An arginine, with its long carbon chain and charged tip, sits just ahead of a run of hydrophobic residues in the headpiece (HP) domain of human dematin. That domain was the target for a 124-residue nanobody. All structures and outcomes below were computed, and none was tested by experiment.

Target sequence: VLEQKIYPYEMLVVTNKGRTKLPPGVDRMRLERHLSAEDFSRVFAMSPEEFGKLALWKRNELKKKASLF

Starting nanobody: EVQLLESGGGLVQPGGSLRLSCAASGFSFYDNYTSWVRQAPGKGPEWVSGISGIAGIEYYARSVEGRFTISRDNSKNTLYLQMNSLRAEDTAVYYCAKGAYLSFDNYHPYIAHRGQGTLVTVSS

The two are predicted to dock like this:
Amino acid sequence: VLEQKIYPYEMLVVTNKGRTKLPPGVDRMRLERHLSAEDFSRVFAMSPEEFGKLALWKRNELKKKASLF
Amino acid sequence: EVQLLESGGGLVQPGGSLRLSCAASGFSFYDNYTSWVRQAPGKGPEWVSGISGIAGIEYYARSVEGRFTISRDNSKNTLYLQMNSLRAEDTAVYYCAKGAYLSFDNYHPYIAHRGQGTLVTVSS
């Protein structure tokens, strides 16, 4: 199991303008896992635990709104 | 110092609309979860709607989804709640709050900064 690196939200944001340069070792399918707990709360207004209890379609919807999809 | 001042409440008939405003100082909406909470007579506080900080993700209680819209103007540091299709059950004092009912450690209302409230009465 690889240990996840934490990056500022700004470094993980995906835009439609072009290719996003992601930091080393990120899981592009789970960008939100690379947020600190503080940034996760600022972005989603819930803990990672609460977020994980949501249905997949809802998690994907919130990630798209946060530009992390 | 955090300050929140709600306004826009009043008496309205069922099916009507009202827009609440919350002027805030001492913090930035961009960096903080903010929300609307209401308390009907004889009942405990009920979370109504919230908006996340950075991303501006909107959340709604099931009882108001589709009828209420939360929004903010970060340049004016003002939070809004547009309430449409009002029902008698929406009668309550409405509070603007800094801090999250969504936080495990801070779900209780007594630790949220909130204003004095604005009364909304929906009655024929």

Numbering runs sequentially along each chain rather than by an antibody scheme, and every substitution is in the binder. The starting design could not be placed reliably on the target.

## Candidate 1

Ile54Gln, Ala55Leu and Tyr59Phe in CDR2, with Phe104Tyr in CDR3, were computed to be unfavorable. Neither version had a dependable binding mode, so no contacts explained the decline, and the starting design was kept.

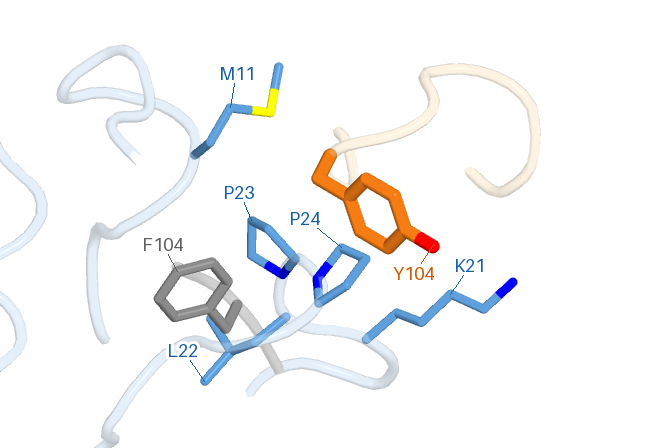
Phe104Tyr near target Met11, Lys21 and Leu22, with the old binder laid onto the new pose, the old side chain gray, the new one orange and target residues blue. The close-ups each come from a single predicted structure, whose polar contacts are dashed; the text goes by what most predictions agree on, which may be fewer bonds.

## Candidate 2

Ile54Leu alone was predicted to be advantageous and gave the best design so far. A defined interface appeared: binder Leu54 nestled against target Tyr9, Asp39, Arg42 and Val43, and formed a backbone-to-backbone hydrogen bond with Arg42. Leucine branches one carbon farther out than isoleucine, which may have eased the fit.

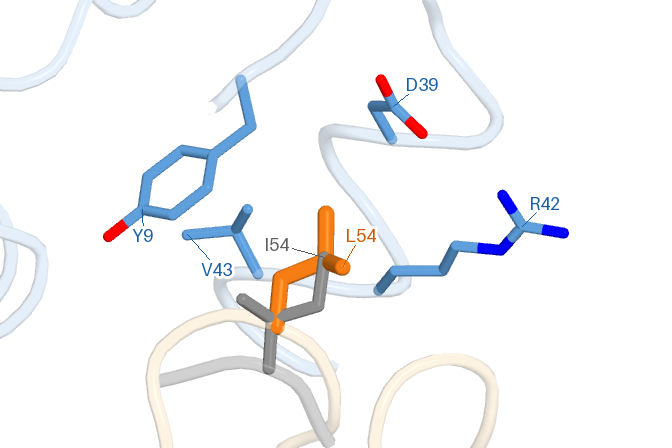
Ile54Leu among target Tyr9, Asp39, Arg42 and Val43.

## Candidate 3

Leu54Phe, Ile57His and Tyr59Val together were predicted to be severely damaging. Binder Ile57 had rested on target Phe44 and Lys65, while binder Tyr59 had touched Phe44, Met46 and Leu62 and hydrogen-bonded to the Phe44 backbone. With these and Leu54 all replaced, no reliable placement remained, and no single substitution could be blamed.

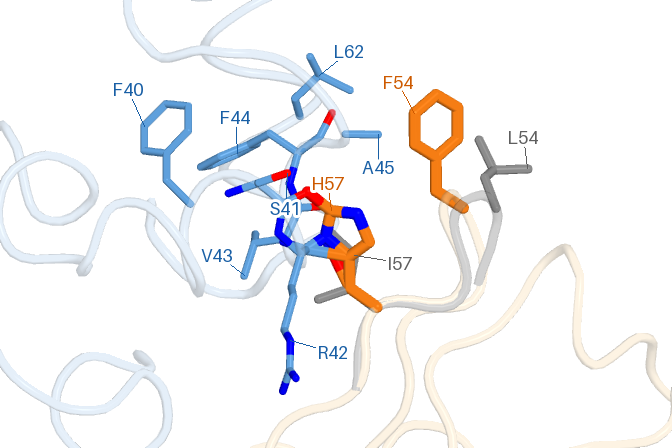
Ile57His and Leu54Phe near target Arg42, Val43, Phe44 and Leu62, with the old binder laid onto the new pose.

## Candidate 4

Leu54Asp was predicted to be strongly deleterious, leaving the binding mode uncertain. A short, charged side chain probably could not replace leucine against target Tyr9 and Val43, especially beside the like charge of Asp39.

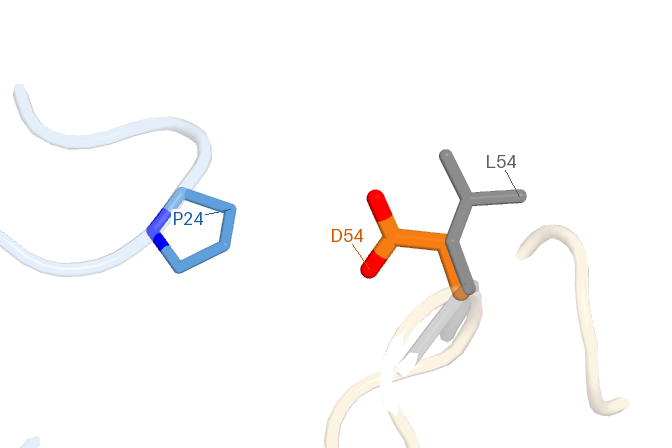
Leu54Asp near target Pro24, with the old binder overlaid on the new pose.

## Candidate 5

Ala55Met was computed to be highly unfavorable. The binder's alanine had lain against target Ala66, whereas the methionine variant found no clear position. There may have been too little room for a longer side chain.

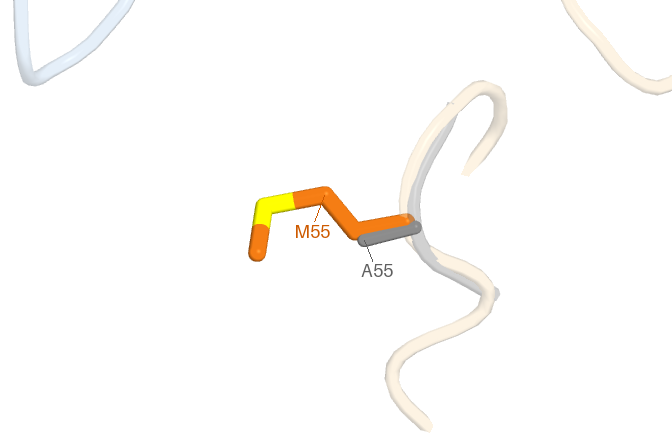
Ala55Met, with the old binder overlaid on the new pose and no target residue close enough to draw.

## Candidate 6

The combination of Gly53Tyr, Ile57Trp and Asp105Arg was predicted to be very damaging. Binder Gly53 had shared a backbone hydrogen bond with target Arg42, Ile57 had met target Phe44 and Lys65, and Asp105 had lacked a steady partner. The complex became ill defined, perhaps because the new rings crowded CDR2.

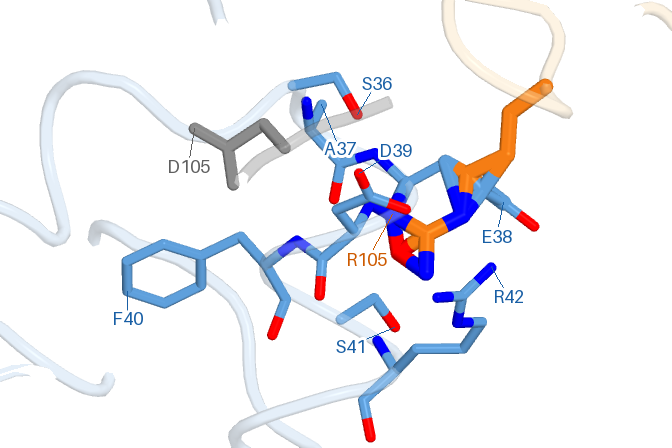
Asp105Arg near target Ser36 through Arg42, with the old binder laid onto the new pose.

## Candidate 7

Tyr33Asn, Ala100Leu and Phe104Leu were predicted to be greatly beneficial, and all were carried forward with Leu54. In CDR1, Asn33 kept the tyrosine's contact with target Ala45 and added a hydrogen bond to the Ser41 backbone. In CDR3, Leu100 reached target Ala45, where alanine had made no lasting contact. Binder position 104 exchanged target Met46 for Lys53, and its backbone bonded to Glu50.

Elsewhere, binder Ala55 met target Val43, and binder Leu102 paired backbones with target Ala45. The loops seemed to seat more closely, although the credit could not be divided.

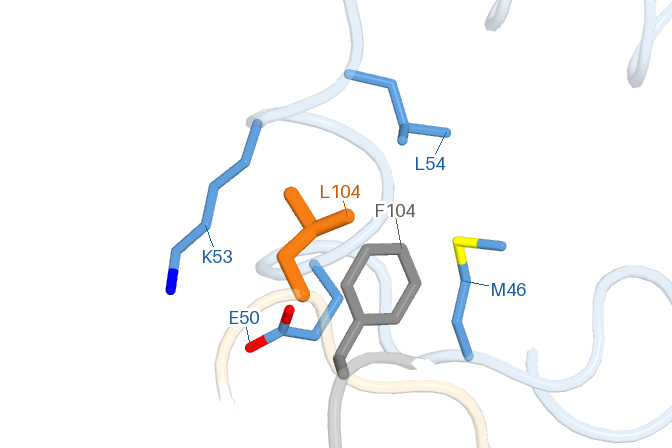
Phe104Leu beside target Met46, Glu50, Lys53 and Leu54.

## Candidate 8

Asn33Ala, Glu58Thr, Gly99Ile and Asp105Ser were computed to be unfavorable. Binder Ala33 lost the bond to target Ser41 and only grazed Ala45. Thr58 brushed target Lys65, while binder positions 99 and 105 stayed unengaged. Some packing appeared elsewhere, but apparently did not offset the further loss of Leu54's bond to target Arg42 and Leu100's contact with target Ala45.

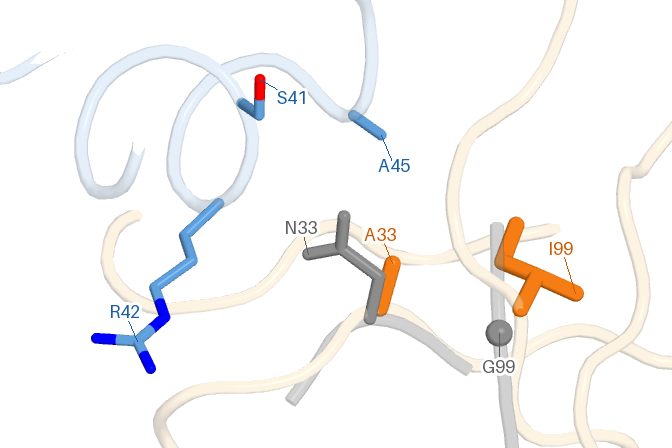
Asn33Ala and Gly99Ile with target Ser41, Arg42 and Ala45.

## Candidate 9

On its own, Leu104Trp was predicted to be deleterious. Leucine's backbone bond to target Glu50 and its contact with Lys53 gave way to a glancing touch on Glu50, and contacts shifted in the other loops. The indole was plausibly too bulky to sit as leucine had.

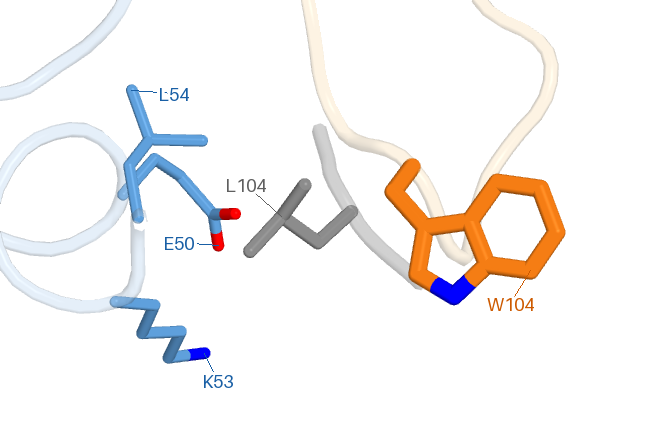
Leu104Trp beside target Glu50, Lys53 and Leu54.

## Candidate 10

Asp105Thr was predicted to be neutral and was not kept. Threonine skimmed target Glu50, where aspartate had held no steady contact. Binder Tyr101 gained a hydrogen bond to target Ser47 and Ile57 reached target Leu62, but Asn33 slipped off target Ala45.

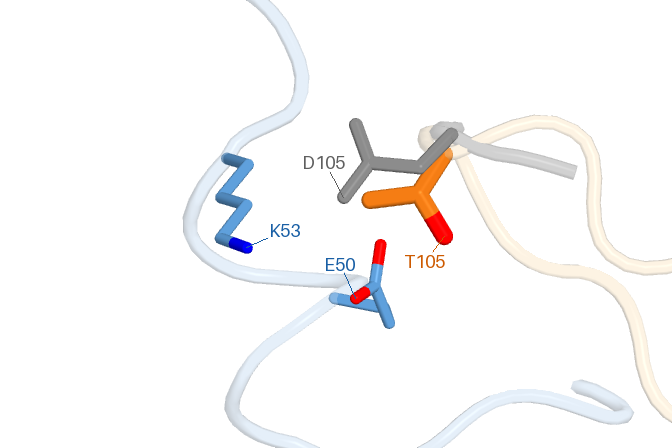
Asp105Thr near target Glu50 and Lys53.

## Candidate 11

Ser52Leu, Leu54Asn and Tyr101Trp were computed to be strongly unfavorable, and the binder lost its settled placement. The substitutions removed a hydroxyl bonded to the target Val43 backbone, made hydrophobic position 54 polar, and enlarged a ring lying on target Met46. Any of these could have been responsible.

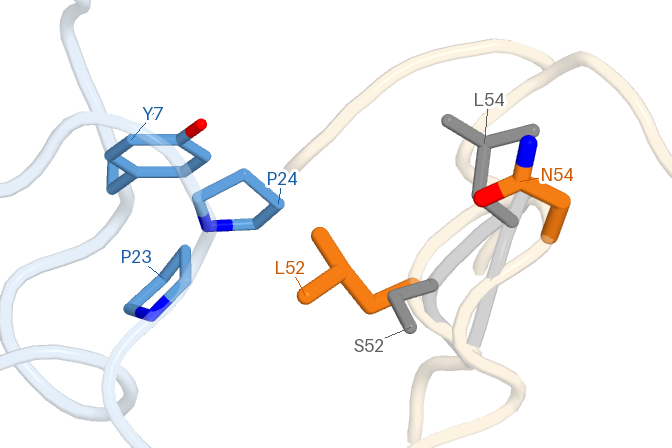
Leu54Asn and Ser52Leu near target Tyr7, Pro23 and Pro24, with the old binder overlaid on the new pose.

## Candidate 12

Leu54Trp was predicted to be tolerated, without displacing the best design so far. Tryptophan retained the contacts with target Tyr9, Asp39, Arg42 and Val43, including the backbone bond, while some contacts elsewhere were exchanged. This patch apparently had room for a larger hydrophobic group but did not reward it.

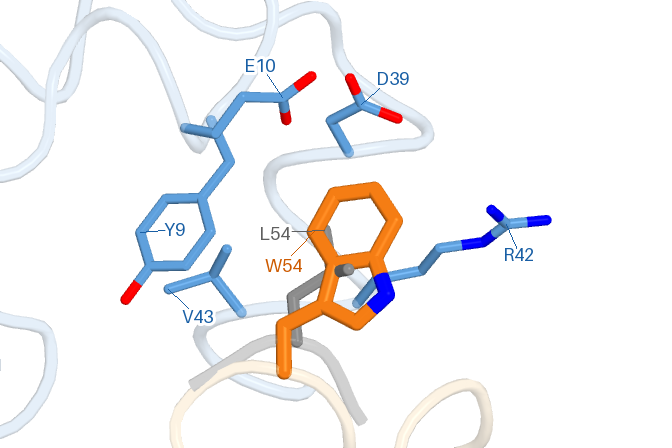
Leu54Trp among target Tyr9, Glu10, Asp39, Arg42 and Val43.

## Candidate 13

Taken together, Asp31Glu, Leu102Ile and Tyr107Gly were predicted to be neutral and were set aside. Binder Glu31 added packing and a salt bridge with target Arg42, and Ile102 added packing against target Ala45. Position 107 remained unengaged. These gains may have been cancelled as binder Leu100 left target Ala45 and Leu104 left target Glu50 and Lys53.

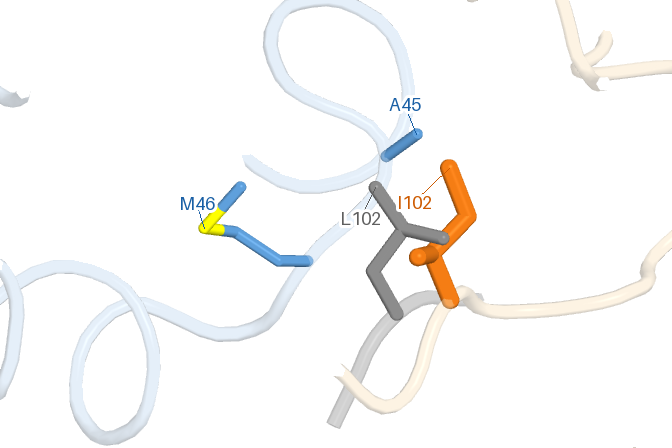
Leu102Ile beside target Ala45 and Met46.

## Candidate 14

Tyr59Trp was predicted to be damaging. Tryptophan kept target Leu62 and reached Met46, but gave up both the packing and the hydrogen bond with Phe44. Binder Leu104 also lost its bond to target Glu50. Tyrosine's hydroxyl probably suited the Phe44 backbone in a way that new contacts elsewhere could not replace.

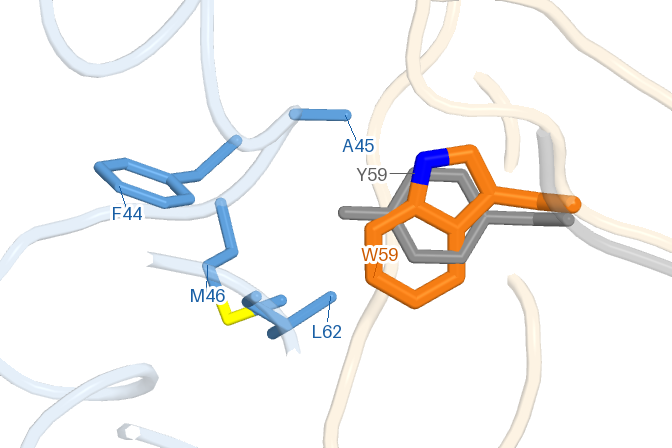
Tyr59Trp with target Phe44, Ala45, Met46 and Leu62.

## Candidate 15

Gly53Asp, Ala55Phe and Leu104Tyr were predicted to be severely deleterious, with no trustworthy interface left. Binder Gly53 had adjoined target Arg42, Ala55 had fitted against target Val43 and Ala66, and Leu104 had leaned on target Lys53. Crowding was a plausible cause, given the earlier single enlargements at 55 and 104.

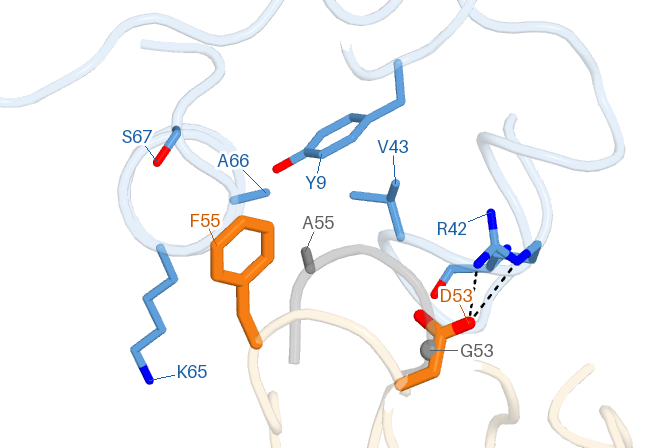
Ala55Phe and Gly53Asp near target Tyr9, Arg42, Val43 and Ala66.

## Candidate 16

Asp31Glu, Ser52Trp and Asp105Val were computed to be highly unfavorable, and the binder's position became uncertain. Glu31 and a change at 105 had each appeared in neutral candidates, so suspicion fell on replacing Ser52, which had bonded to the target Val43 backbone. That substitution was not tested alone.

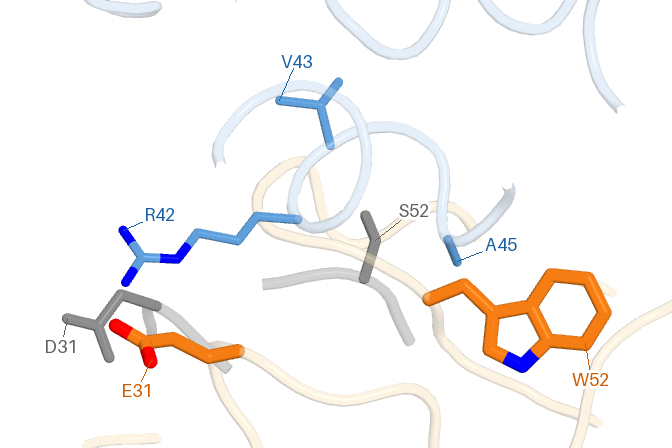
Ser52Trp and Asp31Glu with target Arg42, Val43 and Ala45.

## Candidate 17

Asp31Glu, Gly53Ala, Asp105Leu and Ala112Glu were computed to be favorable, and all entered the best design so far. Binder Ala53 preserved glycine's backbone bond to target Arg42 and now also pressed against that residue. Glu31 kept its own backbone bond to the arginine, this time without a salt bridge, and Ile57 gained target Leu62. Binder positions 105 and 112 had no stable contacts before or after. The added methyl at 53 was a reasonable explanation, but its effect was not isolated.

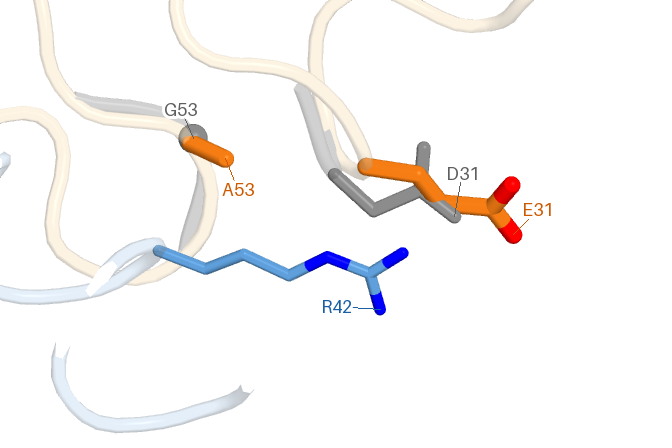
Gly53Ala and Asp31Glu beside target Arg42.

## Candidate 18

Tyr30Ser, Asn33Ser, Leu102Ile and Glu112Asp were predicted to be deleterious. The shorter serines lost the hydrogen bonds to target Glu10 and Ser41, respectively, and binder Glu31 lost its bond to target Arg42. Ile102 stayed bonded to target Ala45 and touched Met46, while binder Asp112 remained unengaged. The CDR1 losses probably outweighed the gains in the other loops.

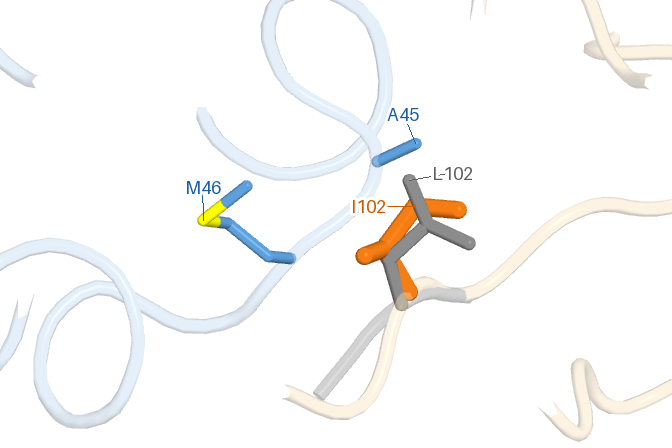
Leu102Ile with target Ala45 and Met46.

## The final design

Candidate 17 was the best overall and was computed to be far more favorable than the start. It carried Asp31Glu, Tyr33Asn, Gly53Ala, Ile54Leu, Ala100Leu, Phe104Leu, Asp105Leu and Ala112Glu, and its interface was predicted with confidence.

Final sequence: EVQLLESGGGLVQPGGSLRLSCAASGFSFYENNTSWVRQAPGKGPEWVSGISALAGIEYYARSVEGRFTISRDNSKNTLYLQMNSLRAEDTAVYYCAKGLYLSLLNYHPYIEHRGQGTLVTVSS

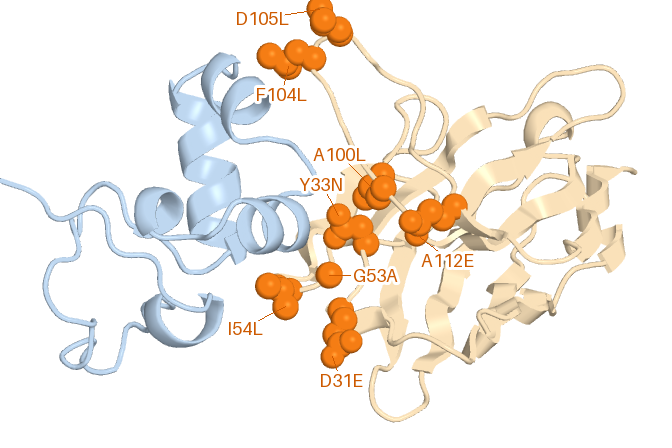
The whole final complex, with the target pale blue, the binder pale orange and side chains that differ from the start as orange spheres.

## What the predictions favored

The predictions favored a binder that followed target Ser41 through Ala45, hydrogen-bonding to its backbone through binder Asn33, Ser52, Ala53, Leu54, Tyr59 and Leu102. In CDR2, the preference was for leucine or tryptophan at 54, small residues at 52, 53 and 55, and tyrosine at 59, with Ile57 covering target Phe44, Leu62 and Lys65.

The evidence in the other loops came mostly from combined substitutions. It supported Tyr30 and Asn33 as hydrogen-bonding side chains, and leucines at 100 and 104 against target Ala45 and Lys53, respectively. Binder position 105 accepted varied chemistry.

The clearest things to avoid were aspartate or the original isoleucine at 54, methionine at 55, and tryptophan at 59 or 104. Bulky residues at 52 or 53 were also suspect, since every candidate carrying one was predicted to be severely damaging.